The surface that concerns us is a patch of short helices and connecting loops, where aromatic side chains lie among charged ones. It belongs to our target, a bacterial helix-turn-helix transcriptional regulator.

Here is the target sequence: MIRLVLNQYLDKKGITRYELSKRTGIRFQIVDNYYKNKVVRYDSDLLNRMCEALNCDITDLIEYQKDETP

And here is the 82-residue minibinder we started from: SAERRLLERAARAARARVRPGLPESLLRRIARFHVDDTLAEARGKGLRPEEISEKTIEAMVENIVEPVEEADRYARGESANQ

The two are predicted to dock like this:
């Protein structure tokens, strides 16, 4: 399944949701929704702004996990 | 001013909910960020600071407490395990 891993990335880097919100100009509640995986539809502009602010690639923030075996 | 009173109220409410040793400078910085954001949103709706609902203020305080505790945990080297 497709899921955001922003929470894992921020935790690994020691970057708070507050800091990401500040860097991106995205309202904290929106950043928090992405962090907590409460988002059903992903906004490509917001993801782009996050990647720029974190100096990372989209694959650091979102992944596709094949559920399992054949 | 009503703005200063809101900041003081928000900081006091958040202080009461976080650990006693949490750095004041960290709390104040994050509290100011969220208070300024809330004031800007209210102004865009034509509301004065004193017209901001209690529900909005409560949500604002929660948005201060959680990230403040997160930042404090990172600064102390603790896991972000919930």

Every structure and outcome you will hear about came from a prediction model, and none was measured at the bench. Mutations always refer to the binder, and the model could not place the starting design on the target with any confidence.

We began with D37E, K55R and P67Q together, which were predicted to stabilize the complex greatly. Glu37, in the binder's second helix, lay against the target's Arg27 and Phe28 and hydrogen-bonded to the Phe28 backbone. Gln67, in the third helix, hydrogen-bonded to the backbone of the target's Arg17 and Tyr18, and touched both residues and Phe28. Arg55, also in the third helix, found no lasting partner on the target. Glutamate reaches farther than aspartate, and glutamine offers an amide while sparing the helix a proline, but we could not divide the credit. All three mutations were carried forward.

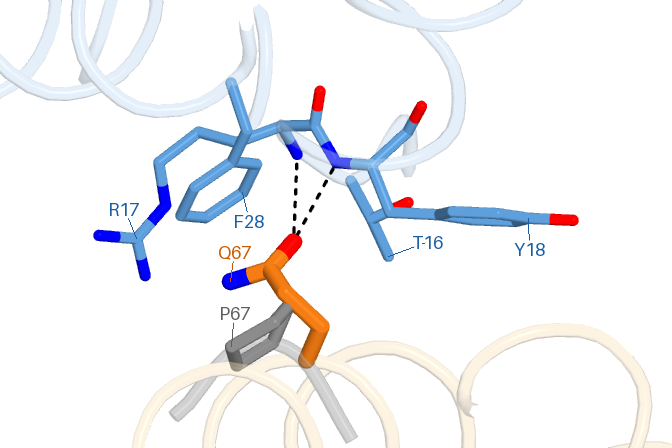
P67Q is shown with the target's Thr16, Arg17, Tyr18 and Phe28, with the old side chain gray, the new one orange and target residues blue, as in all the close-ups. Here and below, any dashes link polar atoms that lie close in one sampled model; the description keeps to bonds found in a majority of the models.

Next came I30E, and its predicted effect on binding was strongly negative. Ile30, in the second helix, had rested against the target's Tyr18, and with glutamate there the model lost any reliable placement. Presumably a charge was a poor substitute for hydrocarbon beside that ring. We kept isoleucine.

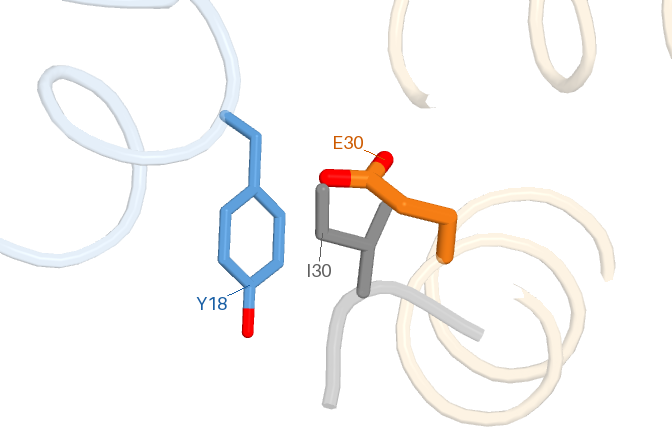
I30E is shown with the target's Tyr18.

The L22A design performed better in the prediction than the best design so far. Position 22 lay in a binder loop, and neither leucine nor alanine held a contact with the target. Elsewhere, the binder's Glu66 settled against the target's Arg17, though it also came near the like-charged Asp32. The effect may have been indirect, since the contacts offered no clear explanation. Ala22 was carried forward.

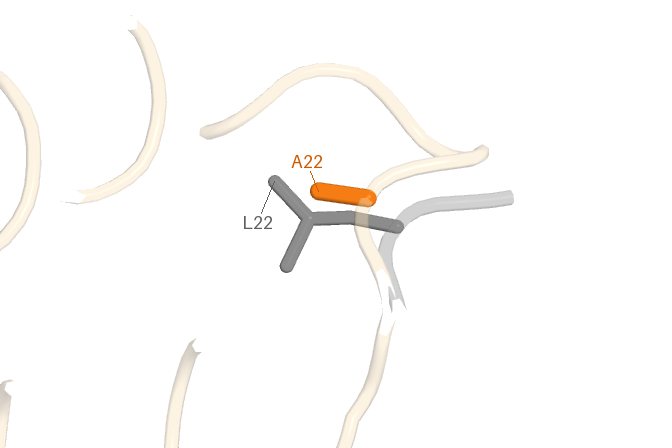
L22A is shown with no target residue close enough to draw.

We then combined E37D, E66V and Q67M, which, from what the model said, likely diminished binding severely. No credible complex remained. Aspartate shortened the side chain that had reached the target's Phe28 backbone, valine removed the binder's salt bridge to Arg17, and methionine lacked the amide that had bonded to the backbone of Arg17 and Tyr18. Any of these could have mattered, and we kept none.

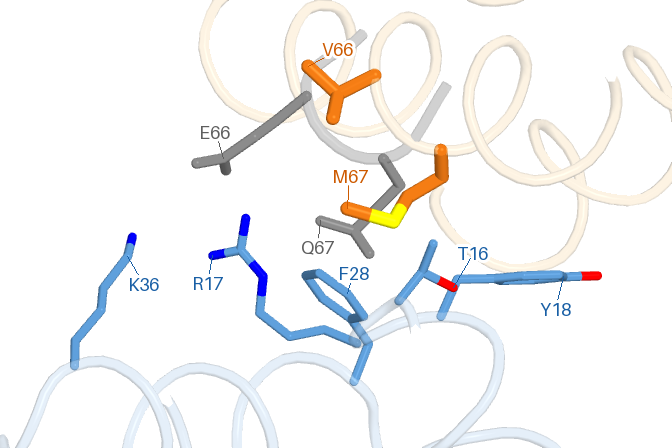
Q67M and E66V are shown with the target's Thr16, Arg17, Tyr18, Phe28 and Lys36.

Carrying Q67W, the modelled complex appeared less stable than the best design so far. Tryptophan still touched the target's Arg17, Tyr18 and Phe28, and added a hydrogen bond to Asp32, but glutamine's backbone hydrogen bonds were gone. The neighbours shifted too: the binder's Phe33 traded the target's Lys22 for Phe28, its Asn63 left Phe28, and its Glu70 bonded to the Arg17 backbone. The new contacts apparently did not repay the old, so Gln67 stayed.

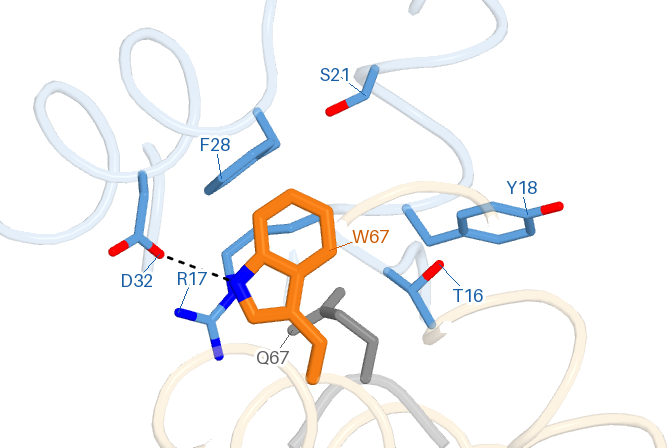
Q67W is shown with the target's Thr16, Arg17, Tyr18, Ser21, Phe28 and Asp32.

We looked at I30M, E37D and A80F together, and the predicted call was sharply reduced binding. The binder no longer had a dependable position. Before, Ile30 had met the target's Tyr18, Glu37 had met Arg27 and Phe28, and Ala80, in the binder's tail, had made a backbone hydrogen bond to Asp11. Aspartate at 37 again coincided with an unplaced binder, which suggested that reach mattered, but it was never tested alone. We dropped all three.

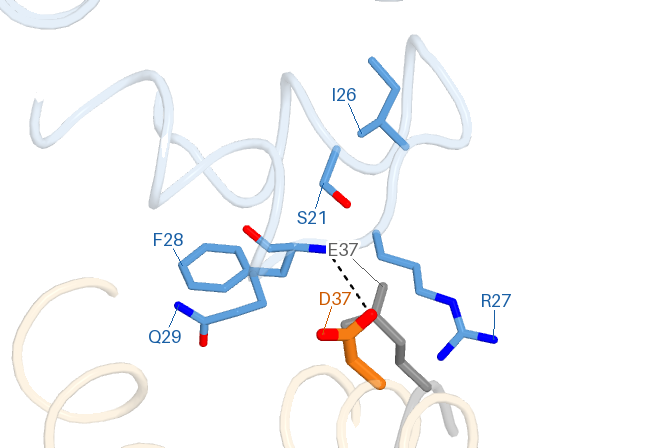
E37D is shown with the target's Ser21, Ile26, Arg27, Phe28 and Gln29.

On its own, F33L was predicted to destabilize the complex badly. Phe33, in the second helix, had spread across the target's Tyr18, Ser21 and Lys22, whereas with leucine the model could not settle on an arrangement. Since leucine is also hydrophobic, I would infer that the size and flat shape of the ring mattered. Phe33 remained.

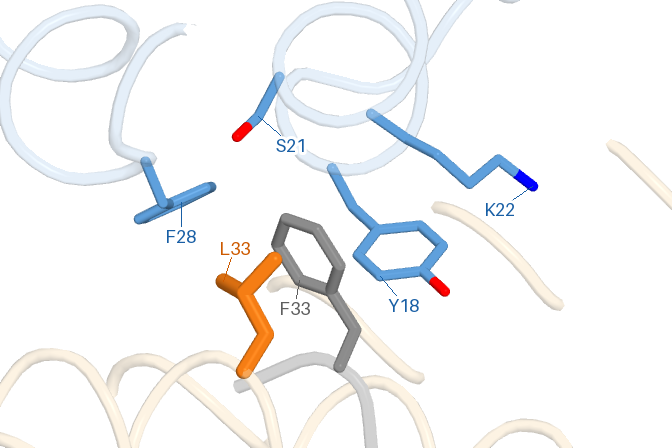
F33L is shown with the target's Tyr18, Ser21, Lys22 and Phe28.

For F33R, E41D and A80L together, the computed effect on binding was strongly negative, and the placement became unreliable. Arginine replaced the ring with a positive charge where the target presented Lys22. Aspartate shortened Glu41, which had formed a salt bridge from the second helix to the target's Arg27, and leucine added bulk where Ala80 had bonded to Asp11. We could not single out a cause, and none was retained.

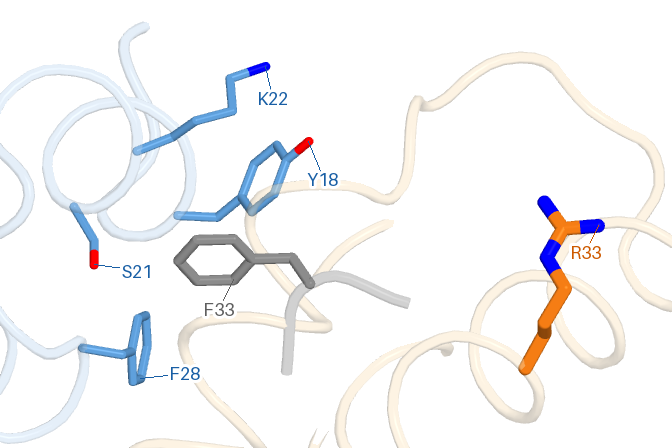
F33R, with the variant laid onto the earlier design's pose, is shown with the target's Tyr18, Ser21, Lys22 and Phe28.

Against the target, the H34F design was predicted to perform better than the best design so far. Histidine, in the second helix, had already touched the target's Phe28, and phenylalanine did likewise. A wholly nonpolar ring plausibly made a better neighbour for that side chain. Meanwhile the binder's Glu66 gave up its close packing with Arg17, keeping the salt bridge, and drew away from Asp32. Phe34 was carried forward.

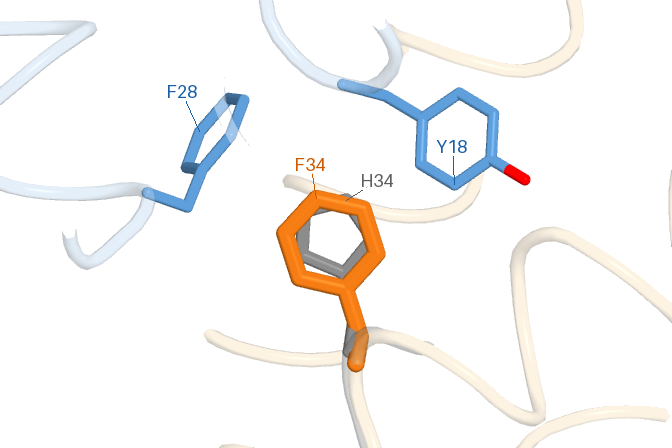
H34F is shown with the target's Tyr18 and Phe28.

According to the model, F34Q likely diminished binding a great deal. Glutamine still reached the target's Phe28, but offered a flexible, polar surface in place of a ring. The binder's Phe33 also came to touch Phe28, its Asn63 hydrogen-bonded to Gln29, and its Glu66 returned to the vicinity of Asp32. The nature of the contact with Phe28 seemed to count for more than simply having one. We kept Phe34.

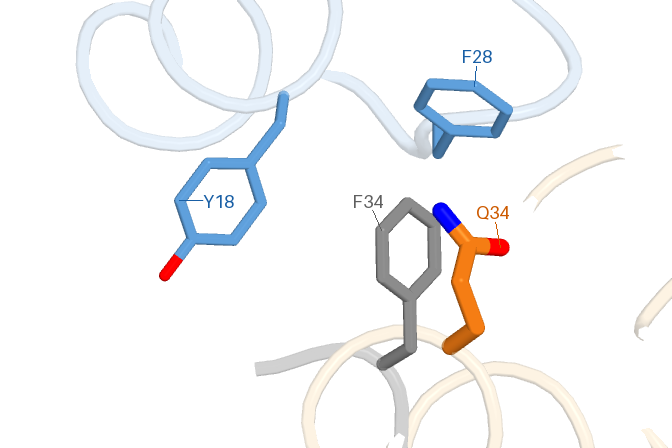
F34Q is shown with the target's Tyr18 and Phe28.

With E37F, the predicted complex appeared less stable than the best design so far. Phenylalanine stayed against the target's Arg27 but lost both the contact with Phe28 and the hydrogen bond to its backbone. That bond needs an acceptor, which a plain ring lacks, and this probably explained the cost. Glu37 remained.

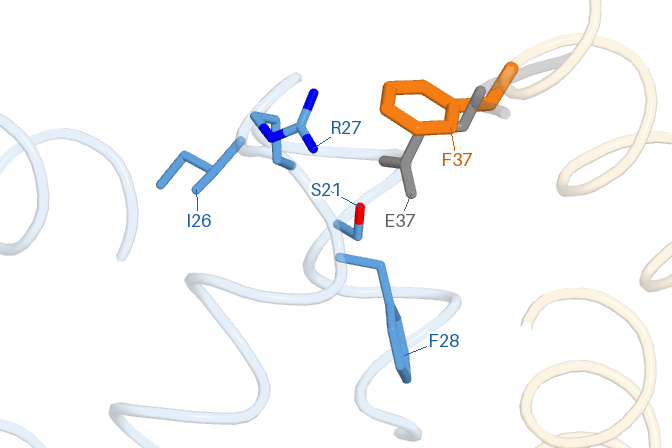
E37F is shown with the target's Ser21, Ile26, Arg27 and Phe28.

We looked next at F34Y, and the predicted call was much weaker binding. Tyrosine touched the target's Phe28 just as phenylalanine had, but the binder's Glu37 no longer nestled against Arg27 and Phe28. The added hydroxyl may have been too bulky or too polar for this spot, disturbing its neighbour. Being aromatic was apparently not enough, and Phe34 stayed.

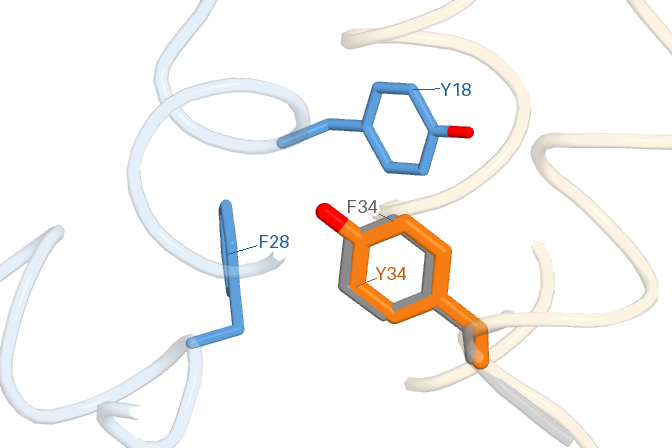
F34Y is shown with the target's Tyr18 and Phe28.

The mutation Q67D was predicted to destabilize the complex severely. Glutamine had bonded to the backbone of the target's Arg17 and Tyr18 while lying against Tyr18 and Phe28; aspartate left the binder without a convincing placement. It can accept hydrogen bonds, but it is shorter and would bring a full charge between aromatic rings. We kept Gln67.

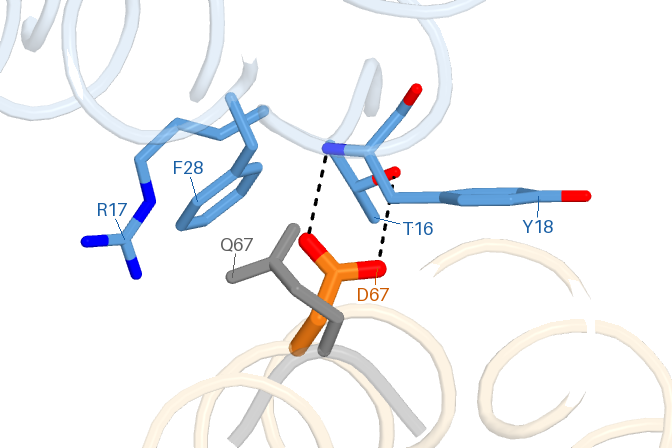
Q67D is shown with the target's Thr16, Arg17, Tyr18 and Phe28.

The modelled effect of F34L, E66D and A80S together was strongly negative. Leucine removed the ring beside the target's Phe28, aspartate shortened the salt-bridge partner of Arg17, and serine replaced an alanine that by now only grazed Asp11. With no trustworthy structure to inspect, we could not apportion the loss, and all three were set aside.

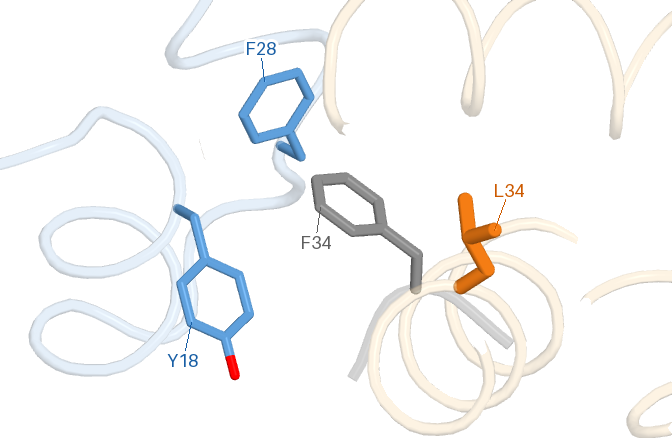
F34L is shown with the target's Tyr18 and Phe28.

In the prediction, the R29E design performed on par with the best design so far. Arg29, in the second helix, had only brushed the target's Tyr18. Glutamate leaned against that residue, hydrogen-bonded to it and formed a salt bridge with Lys22, while the binder's Glu37 lost its packing with Arg27. Perhaps gain and loss cancelled, or perhaps exposed polar contacts were worth little in competition with water. Arg29 stayed.

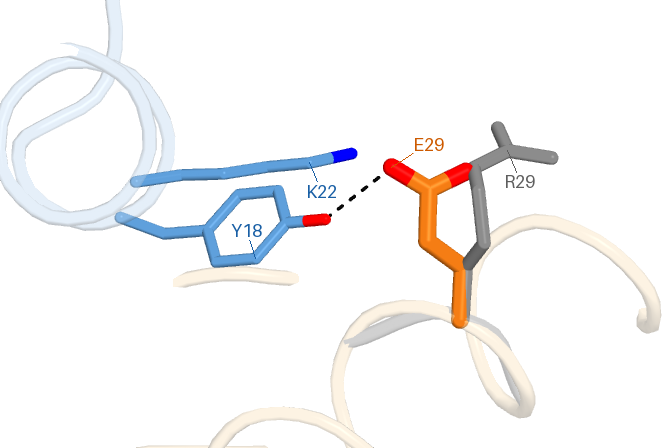
R29E is shown with the target's Tyr18 and Lys22.

From what the model said, Y74F likely had little or no effect on binding. Tyr74, in the third helix, had covered the target's Gly14, Ile15 and Thr16, and had touched and hydrogen-bonded to Asp11. Phenylalanine let go of Asp11 but kept the rest, so the ring lying along the target's loop seemed to matter more than the hydroxyl. With nothing gained, we kept tyrosine.

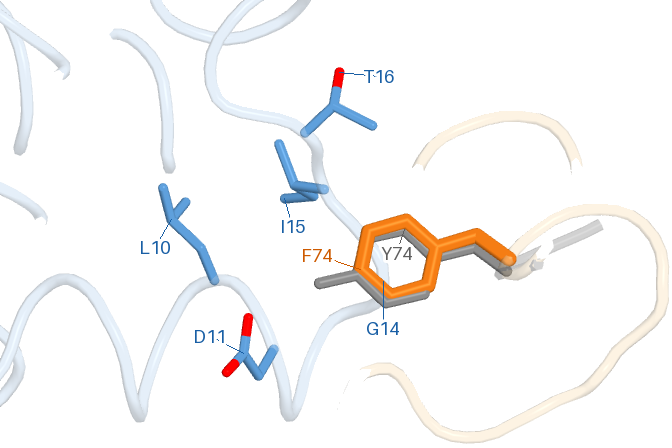
Y74F is shown with the target's Leu10, Asp11, Gly14, Ile15 and Thr16.

Carrying Q67L, the computed complex appeared far less stable than the best design so far. Leucine fitted against the target's Arg17, Tyr18 and Phe28 but could not hydrogen-bond to the backbone, and the binder's Phe33 slipped off Ser21. As with tryptophan, filling the space apparently could not replace those bonds. Gln67 remained.

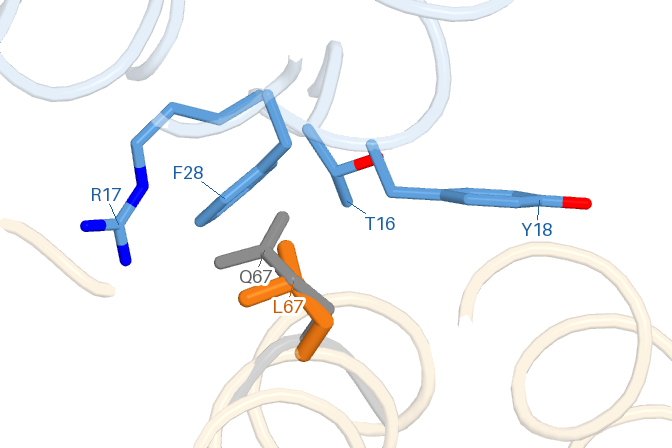
Q67L is shown with the target's Thr16, Arg17, Tyr18 and Phe28.

We looked at R5A, N63D and Y74E together, and the predicted call was reduced binding. Position 5, in the first helix, had no stable contact either way, and position 63, in the third, touched the target's Phe28 as either residue. Glu74 retained only Gly14, losing Asp11, Ile15 and Thr16, and the binder's Glu70 also left Thr16. Losing the ring was a plausible cause, though the mutations were not separated. None was kept.

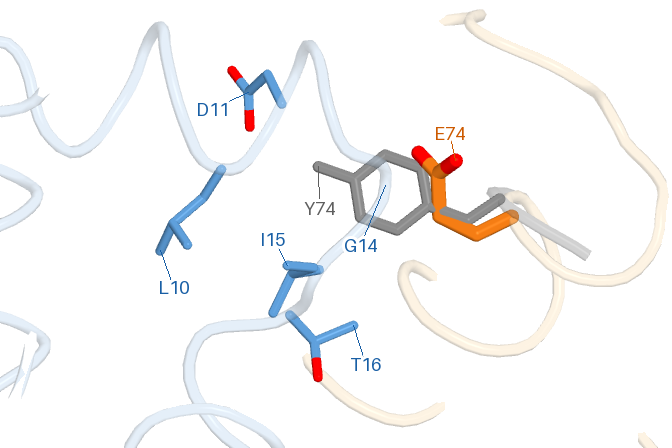
Y74E is shown with the target's Leu10, Asp11, Gly14, Ile15 and Thr16.

The mutation F33E was predicted to destabilize the complex greatly. Glutamate held on to the target's Tyr18 but lost Ser21 and Lys22, forming no salt bridge with the lysine despite its opposite charge. As with leucine, this suggested a need for a broad, flat side chain. We kept Phe33.

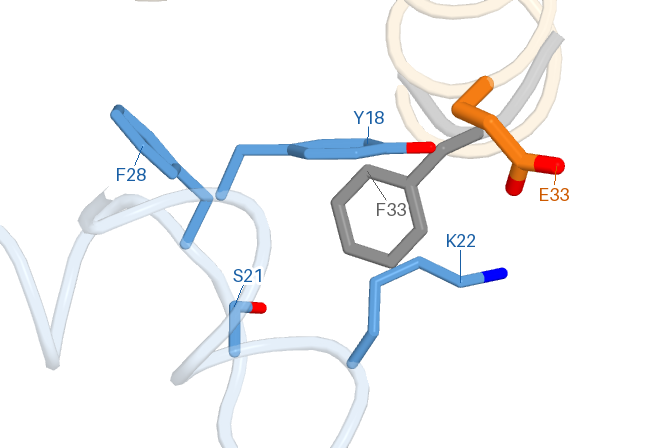
F33E is shown with the target's Tyr18, Ser21, Lys22 and Phe28.

The best design overall therefore carried L22A, H34F, D37E, K55R and P67Q. It had a confidently modelled interface and was predicted to bind far better than the start.

Here is its sequence: SAERRLLERAARAARARVRPGAPESLLRRIARFFVDETLAEARGKGLRPEEISERTIEAMVENIVEQVEEADRYARGESANQ

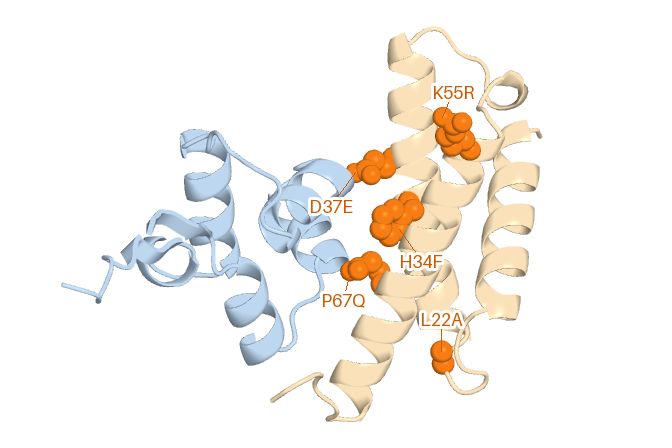
The whole final complex is shown with the target pale blue, the binder pale orange and the side chains that differ from the start as orange spheres.

So what does this target want from a binder? The predictions favored nonpolar cover for its two central rings, with the binder's Ile30 and Phe33 at the target's Tyr18, and Phe34 at the target's Phe28. They also favored side chains able to reach the target's backbone: Glu37 for Phe28, and Gln67 for Arg17 and Tyr18. Around that core, an aromatic ring at binder position 74 suited the target's loop from Gly14 to Thr16, with the hydroxyl optional. The binder's Asn63 touched Phe28, its Glu41 paired with Arg27, and its Glu66 and Glu70 paired with Arg17, though none of these was tested alone.

The predictions argued against glutamate at 30, giving up the ring at 33, glutamine or even tyrosine at 34, and trading the backbone hydrogen bonds of 37 or 67 for hydrophobic bulk. Shortening to aspartate fared poorly at 67, and also at 37, 41 and 66, where it came only alongside other mutations. An extra salt bridge from position 29 bought no predicted gain, so the model's preference was for well-fitted rings and backbone hydrogen bonds first.